Q: The target is LOB domain-containing protein 9 from Arabidopsis thaliana.

Target sequence: MDVSRVNVKRAPCALCTTKNKRCPKKCDFAPYFPAERKGEYENAHKLFGTSNIIKMMRFASKDKQRDMLASSILMEGDAWKKDPARGGFGMIQKLKWQIELRKIYLNELKEKIKVEKEKTELRL

Starting binder: DVSEAIKVLEKLSQMAQKEKGVSPETKKERQKIFKEAKKALEKGDLDKAADIIFELVDKYGPNSEFFSPYFTLFIIYLLQYILRNL

This is the structural model for those sequences.
């Protein structure tokens, strides 16, 4: 037992636990891979390995992008566990539907704006 | 910031070029598609960028060796970026 700085704190994050290392109080990875998500992290670890996960997390330059990337890492691990033949393809199809719906909505707004501008121009 | 999305496309392009067992013709076609997606992102045309990426996924989809866990990770990341910024 390390007695130098024993404090009550959150459980070690999934990444540090998998590395078999002490999780520091201000762990760079704890916000993204908390102990509560250890099962999800294990799937991603089996798929990528912890050193690659660290490299991928450092690919994102901002905290917001790091959140998105960490979410993608965990989703990929889960998707490949659930469907080893197709993996993340189900999530890609879901994202395709979401993007297409968003594009349809934006197109409808653009057409409404164009029609209103033409009406205004004609009445002047 | 579109620069992050361009970094992801560059990573995908590098990964596609390094894939073993892929014909030079297929690698050249993939590179052309990635170049088109990059141009769309540089113009801020996320609509077109998404369409190009879906063409890539549809053409080289889940029954090919192209579709690795690392590749799908970056595709998902890029699509999430596009959705949030569309």
């Amino acid at each position: 037992m390390d007695v130098s700085r024993v404090n009550v704190k959150r459980a070690p994050c999934a990444l540090c636990t998998t590395k078999n290392k002490r999780c520091p109080k201000k762990c760079d990875f704890a916000p993204y891979f908390p102990a509560e998500r250890k099962g999800e992290y294990e799937n991603a670890h089996k798929l990528f390995g912890t050193s690659n996960i660290i490299k991928m997390m450092r690919f994102a330059s901002k905290d917001k992008q790091r959140d998105m990337l960490a979410s993608s890492i965990l989703m990929e691990g889960d998707a490949w566990k659930k469907d080893p033949a197709r993996g993340g393809f189900g999530m890609i199809q879901k994202l395709k539907w979401q993007i297409e719906l968003r594009k349809i909505y934006l197109n409808e707004l653009k057409e409404k704006i164009k029609v209103e501008k033409e009406k205004t121009e004609l009445r002047l | 910031d579109v620069s992050e999305a361009i970094k992801v496309l560059e990573k995908l392009s590098q990964m596609a070029q390094k894939e073993k067992g892929v014909s030079p013709e297929t690698k050249k076609e993939r590179q052309k598609i990635f170049k088109e997606a990059k141009k769309a992102l540089e113009k801020g045309d996320l609509d077109k960028a998404a369409d190009i990426i879906f063409e890539l996924v549809d053409k080289y989809g889940p029954n090919s060796e192209f579709f690795s866990p690392y590749f799908t990770l970056f595709i998902i990341y890029l699509l999430q970026y596009i959705l949030r910024n569309l």

A: Every structure and every effect on binding discussed here is predicted by computation, not measured.

Q: What does L83F do to the binder in the first round?

A: The modelled interaction is essentially unchanged. On the binder's fourth helix, Phe83 keeps leucine's contacts with target Gln98 and Ile99 and adds packing and a backbone hydrogen bond with Arg102, to no clear benefit. The starting design remains the current lead.

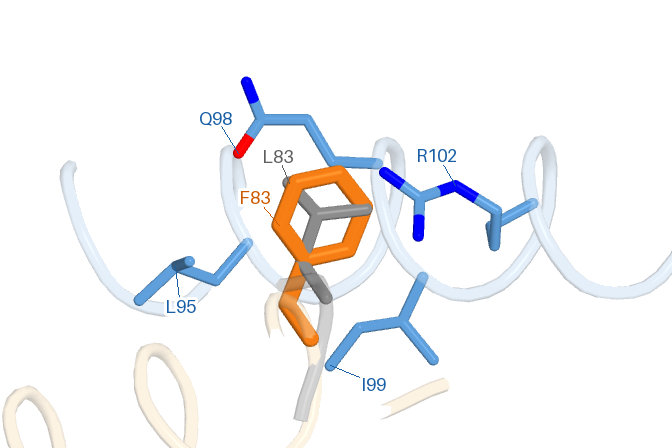
L83F beside target Gln98, Ile99 and Arg102, with the old side chain gray, the new one orange and target residues blue. The close-ups each come from a single predicted structure, whose polar contacts are dashed; a bond that most other predictions lack is treated as absent in the text.

Q: And T72S?

A: The predicted effect is neutral, so threonine stays. Serine preserves the hydrogen bond to target Glu76 but, lacking a methyl group, loses touch with Ile92, suggesting that this small contact is dispensable.

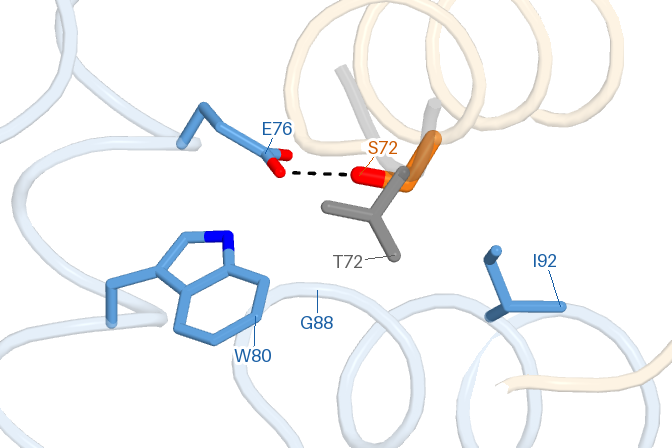
T72S near target Glu76, Gly88 and Ile92.

Q: What about E29K, P62G and Q80K together?

A: The calculation disfavors them. Binder Pro62 originally rests against target Phe89, while binder Gln80 hydrogen-bonds to target Ser72; position 29 has no steady partner. The variant cannot be placed reliably, so the cause is unclear.

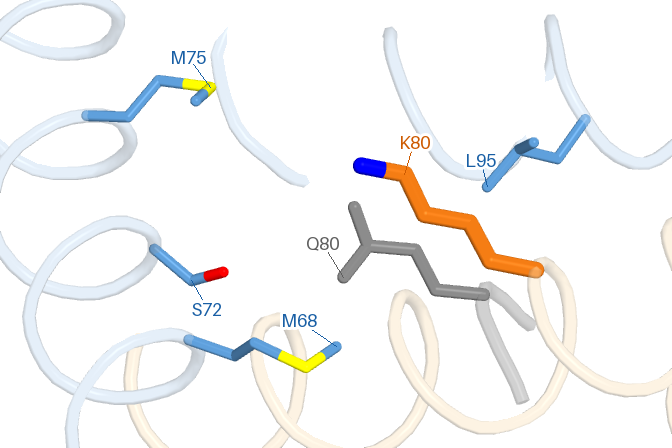
Q80K with target Met68, Ser72, Met75 and Leu95.

Q: How do E42K, F54K and D58E fare?

A: They are expected to reduce affinity sharply. Before the change, the binder's third helix lays Phe54 against target Lys96 and Ile99, and its Asp58 forms a salt bridge with that lysine. Disturbing this patch may be costly, but the new arrangement is too uncertain to tell.

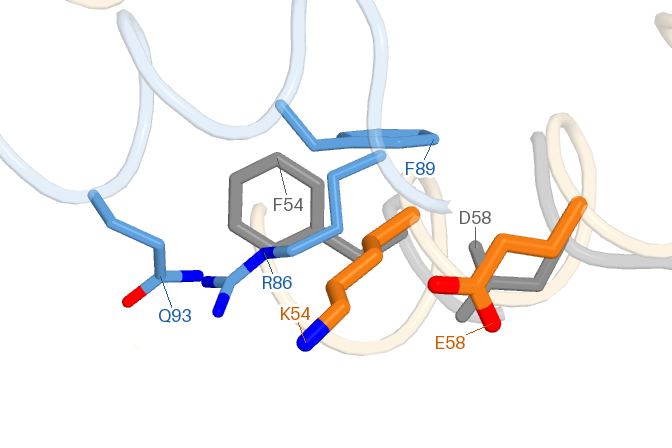
F54K and D58E near target Arg86, Phe89 and Gln93, with the old binder overlaid on the new pose.

Q: What happens with K7M, P62F, P69Y and T72Y?

A: The modelled interaction gets weaker. All four original residues touch the target, with binder Pro69 nestled against target Leu47, Phe48 and Trp80. Three new aromatic rings might crowd the interface, though no dependable pose confirms that.

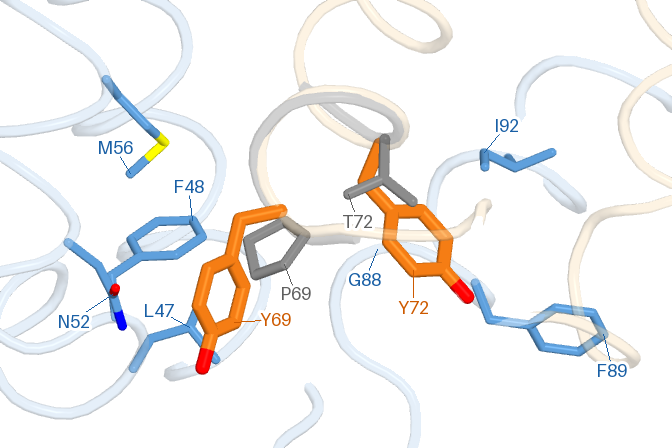
P69Y and T72Y near target Leu47, Phe48 and Ile92, with the old binder overlaid on the new pose.

Q: And V8I, V57L and Q80R?

A: The predicted effect is positive, and this becomes the current lead. Binder Arg80 keeps glutamine's contacts with target Ser72 and Leu95 and adds hydrogen bonds to Ser71 and the Met68 backbone. Arginine's reach and multiple donors plausibly suit that site. Binder Ile8 still meets target Phe59, and binder Leu57 touches target Ile92 but no longer Phe89. No substitution can be credited alone.

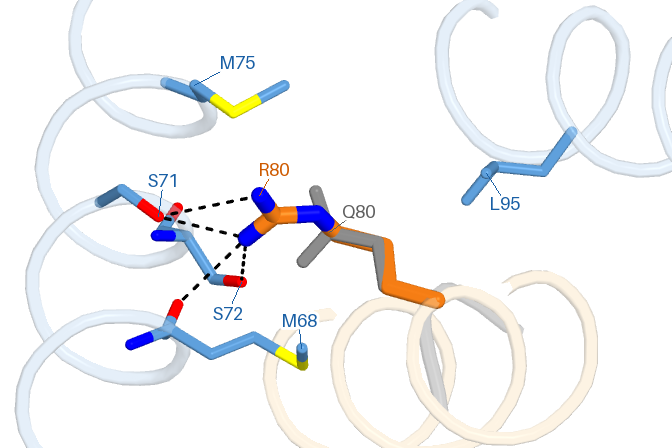
Q80R among target Met68, Ser71, Ser72 and Leu95.

Q: From there, what do K59S, I76F, R80Q and L86M do?

A: This set is disfavored by the calculation. Binder Phe76 reaches target Ser72 and Met75, and binder Met86 adds target Lys103, but glutamine at position 80 makes none of arginine's hydrogen bonds. That loss may outweigh the added packing.

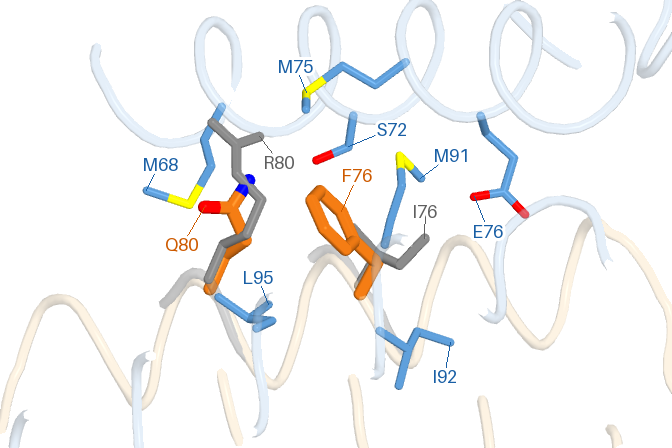
I76F and R80Q with target Met68, Ser72, Met75 and Leu95.

Q: What about I76Y alone?

A: Predicted affinity holds about level, so isoleucine stays. Tyrosine retains target Met91, Ile92 and Leu95 while trading Gly88 for Ser72 and Met75. The cost of putting a hydroxyl in largely nonpolar surroundings may offset the broader contact.

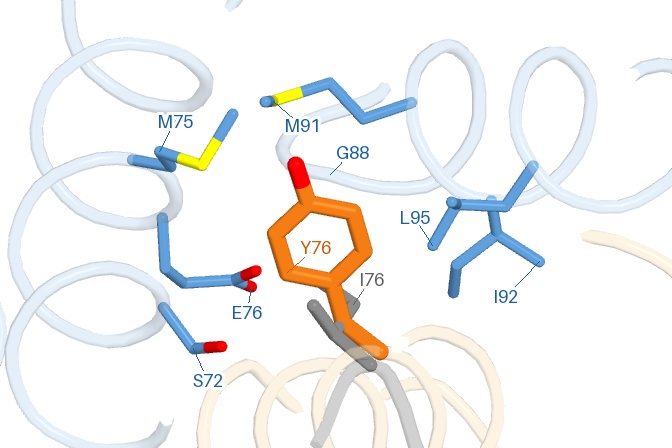
I76Y among target Ser72, Met75, Met91, Ile92 and Leu95.

Q: And I76Y combined with Y77F, R80Q and R84N?

A: The modelled interaction gets much weaker. In the current lead, binder Tyr77, Arg80 and Arg84 all lean on target Met68. Since I76Y alone is neutral, changing that cluster is a reasonable suspect, but the variant has no trustworthy pose.

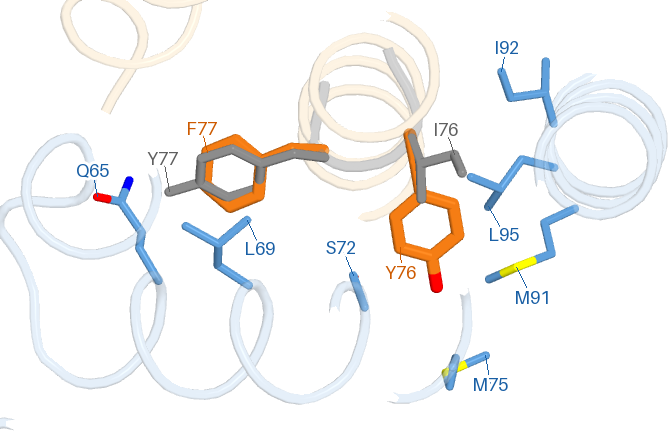
I76Y and Y77F near target Gln65, Leu69, Met75 and Met91.

Q: How does the round with P69R, I76H, L79Y and R84M go?

A: Its predicted effect is strongly negative. Binder Pro69, Ile76 and Leu79 had covered hydrophobic target residues, including Leu47, Ile92 and Leu95. More polar replacements probably suit those surfaces poorly, although their contacts cannot be established.

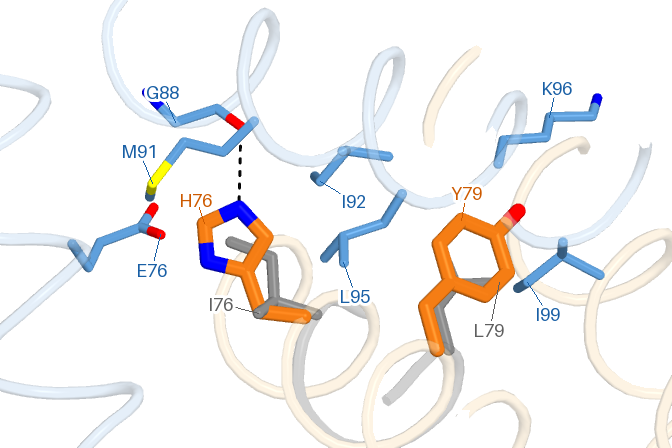
I76H and L79Y near target Met91, Ile92, Leu95 and Ile99.

Q: What of F54K, Y70F and Y81F?

A: The calculation shows no real preference, and the current lead stands. Binder Lys54 gives up target Ile99 for a salt bridge with Glu100, possibly an even trade. Binder Phe70 keeps target Asn52 and exchanges Met56 for Phe48, while position 81 only grazes the target either way.

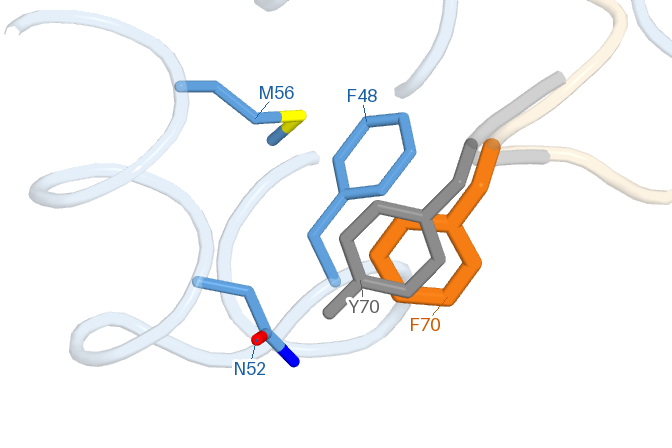
Y70F beside target Phe48, Asn52 and Met56.

Q: And E4R, P69E and I76T?

A: A large drop in affinity is expected. The substitutions reverse a charge beside target Gln65, introduce one by Leu47, and shrink the side chain facing Met91, Ile92 and Leu95. Any could contribute, as the resulting placement is uncertain.

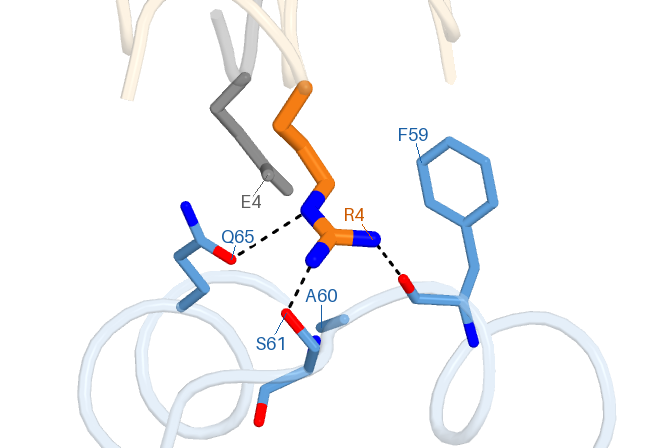
E4R near target Phe59, Ala60, Ser61 and Gln65.

Q: What comes of F54E, P69K, I75L and R80Q?

A: They are heavily disfavored by the calculation. Binder Glu54 forms a salt bridge with target Lys96 but leaves Ile99, and binder Lys69 hydrogen-bonds to the target's Leu47 backbone. Binder Gln80 still bonds to target Ser71 and Ser72 but loses Met68, while position 75 keeps its partner. The new polar contacts apparently cannot make up for what is lost.

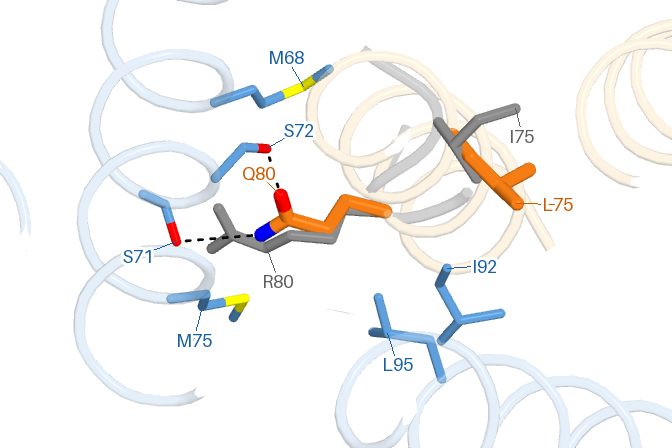
R80Q and I75L with target Met68, Ser71, Ser72 and Ile92.

Q: How about L73E, Y77V and R80M?

A: The modelled interaction hardly changes in strength, and none is kept. Binder Glu73 hydrogen-bonds to target Ser72 but sits near the like-charged Glu76, and binder Val77 makes only glancing contact. Binder Met80 lies against target Met68, Ser72, Met75 and Leu95, so its packing may stand in for arginine's hydrogen bonds. The contacts do not fully explain this tolerance.

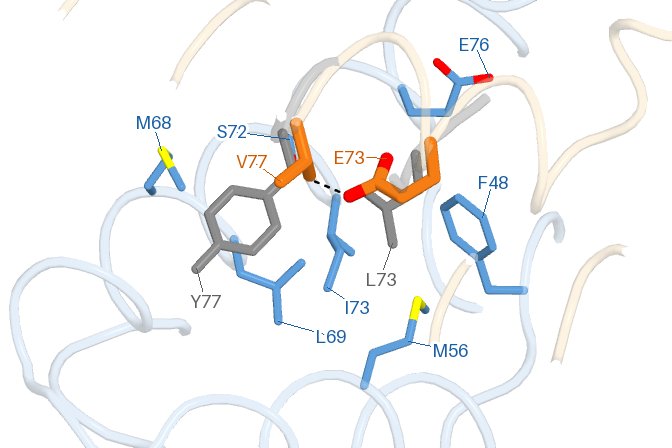
L73E and Y77V near target Phe48, Leu69, Ser72 and Glu76.

Q: What does I76F do by itself?

A: It is expected to enhance affinity, and it joins the current lead. The ring keeps target Met91, Ile92 and Leu95, leaves Gly88 and gains Ser72 and Met75. Tyrosine reaches the same residues without benefit, which suggests this pocket prefers a ring with no hydroxyl. The earlier setback involving I76F therefore probably reflects its companion substitutions.

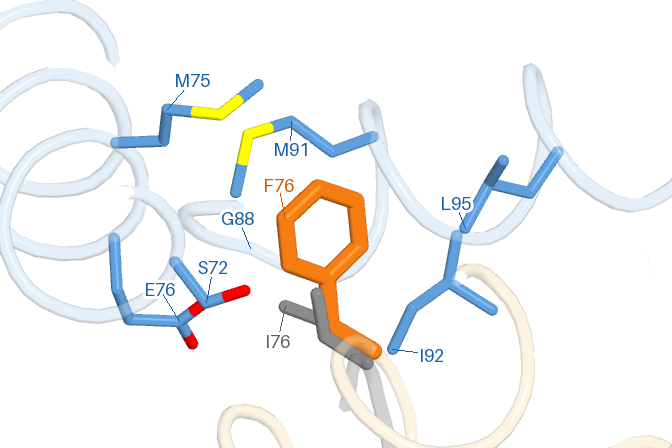
I76F among target Ser72, Met75, Met91, Ile92 and Leu95.

Q: And I8V, F76I and R80L?

A: The predicted effect is large and negative. Binder Val8 scarcely reaches target Phe59, binder Ile76 loses target Met75, and leucine at position 80 cannot form arginine's hydrogen bonds. Undoing the previous gain likely explains part of the decline.

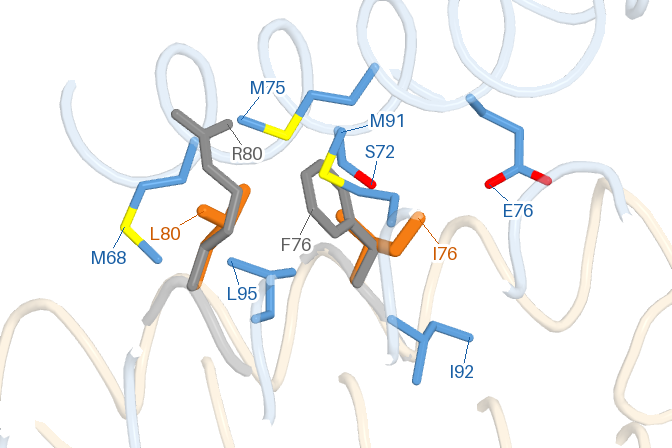
F76I and R80L with target Met68, Ser72, Met75 and Leu95.

Q: What about F54K on its own?

A: The modelled interaction gets weaker, so phenylalanine stays. Lysine pairs with target Glu100 but loses Ile99 and comes close to the positively charged Lys103. Lost hydrophobic contact and repulsion may outweigh the salt bridge in this setting.

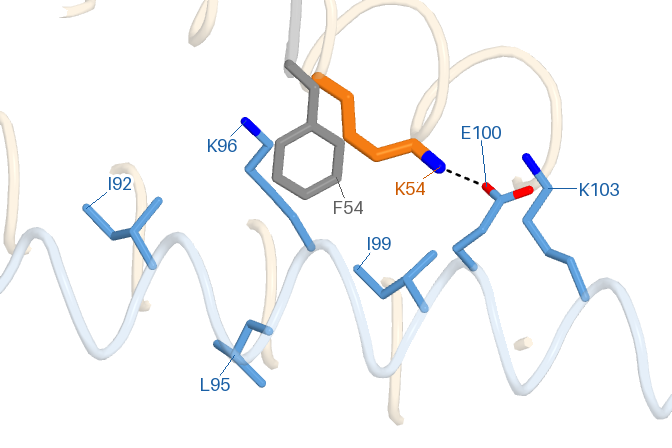
F54K beside target Lys96, Ile99, Glu100 and Lys103.

Q: And E29A, A50L, F54K and Y77F?

A: The calculation strongly favors this combination, and all four are carried forward. Binder Leu50 settles against target Ile99, which alanine only brushed. Binder Lys54 again pairs with target Glu100, now without the close approach to Lys103. Leucine may supply the packing that lysine gives up, though no variant isolates this. Binder Phe77 keeps target Met68 and Leu69 but loses Phe59 and a hydrogen bond to the Gln65 backbone. Position 29 has no steady contact.

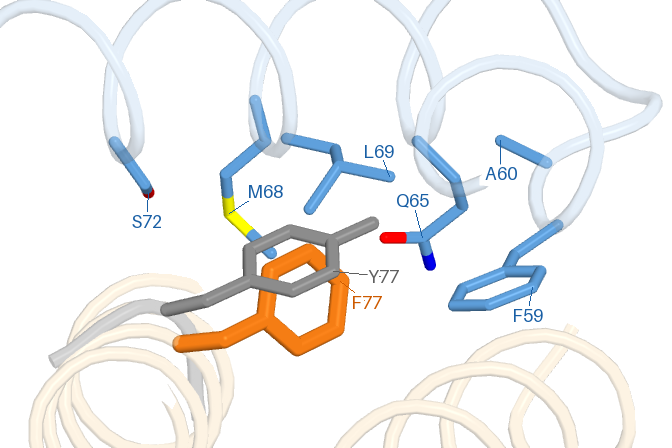
Y77F near target Phe59, Gln65, Met68 and Leu69.

Q: Which design comes out best overall?

A: That one, with a confidently modelled interface and a predicted interaction far stronger than the starting binder's. It carries V8I, E29A, A50L, F54K, V57L, I76F, Y77F and Q80R.

Final sequence: DVSEAIKILEKLSQMAQKEKGVSPETKKARQKIFKEAKKALEKGDLDKALDIIKELLDKYGPNSEFFSPYFTLFIFFLLRYILRNL

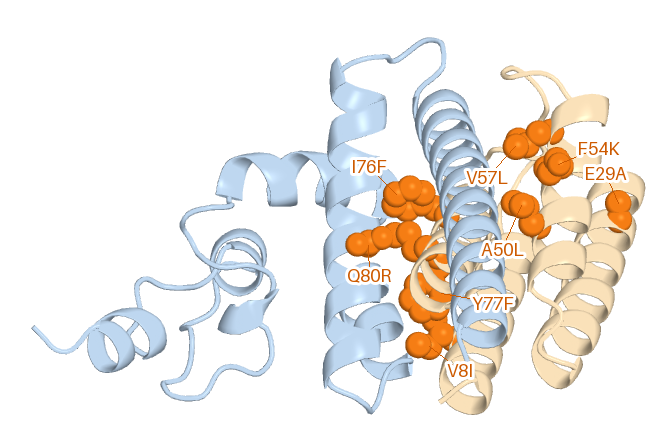
The whole final complex, with the target pale blue, the binder pale orange and side chains that differ from the start as orange spheres.

Q: So what does this target want from a binder?

A: The predictions favor a largely hydrophobic face on the binder's fourth helix. The clearest preference is phenylalanine at position 76, against target Met75, Met91 and Leu95. Binder Leu73, Phe77 and Leu79 extend that face. Position 80 appears to suit a long side chain that reaches target Met68: arginine, which also bonds to Ser71 and Ser72, or methionine, tolerated in one combination.

On the flanks, the favored design places binder Ile8 against target Phe59 and binder Leu57 against target Ile92. Lysine at position 54, facing target Glu100, is disfavored alone but belongs to the best set, where binder Leu50 covers target Ile99.

The calculations disfavor every set that replaces binder Pro69 with a bulky or charged residue, puts histidine or threonine at 76, or swaps Arg80 for glutamine or leucine, although those warnings all come from combined substitutions. Overall, they favor adding polar contacts while keeping the target's hydrophobic surface covered.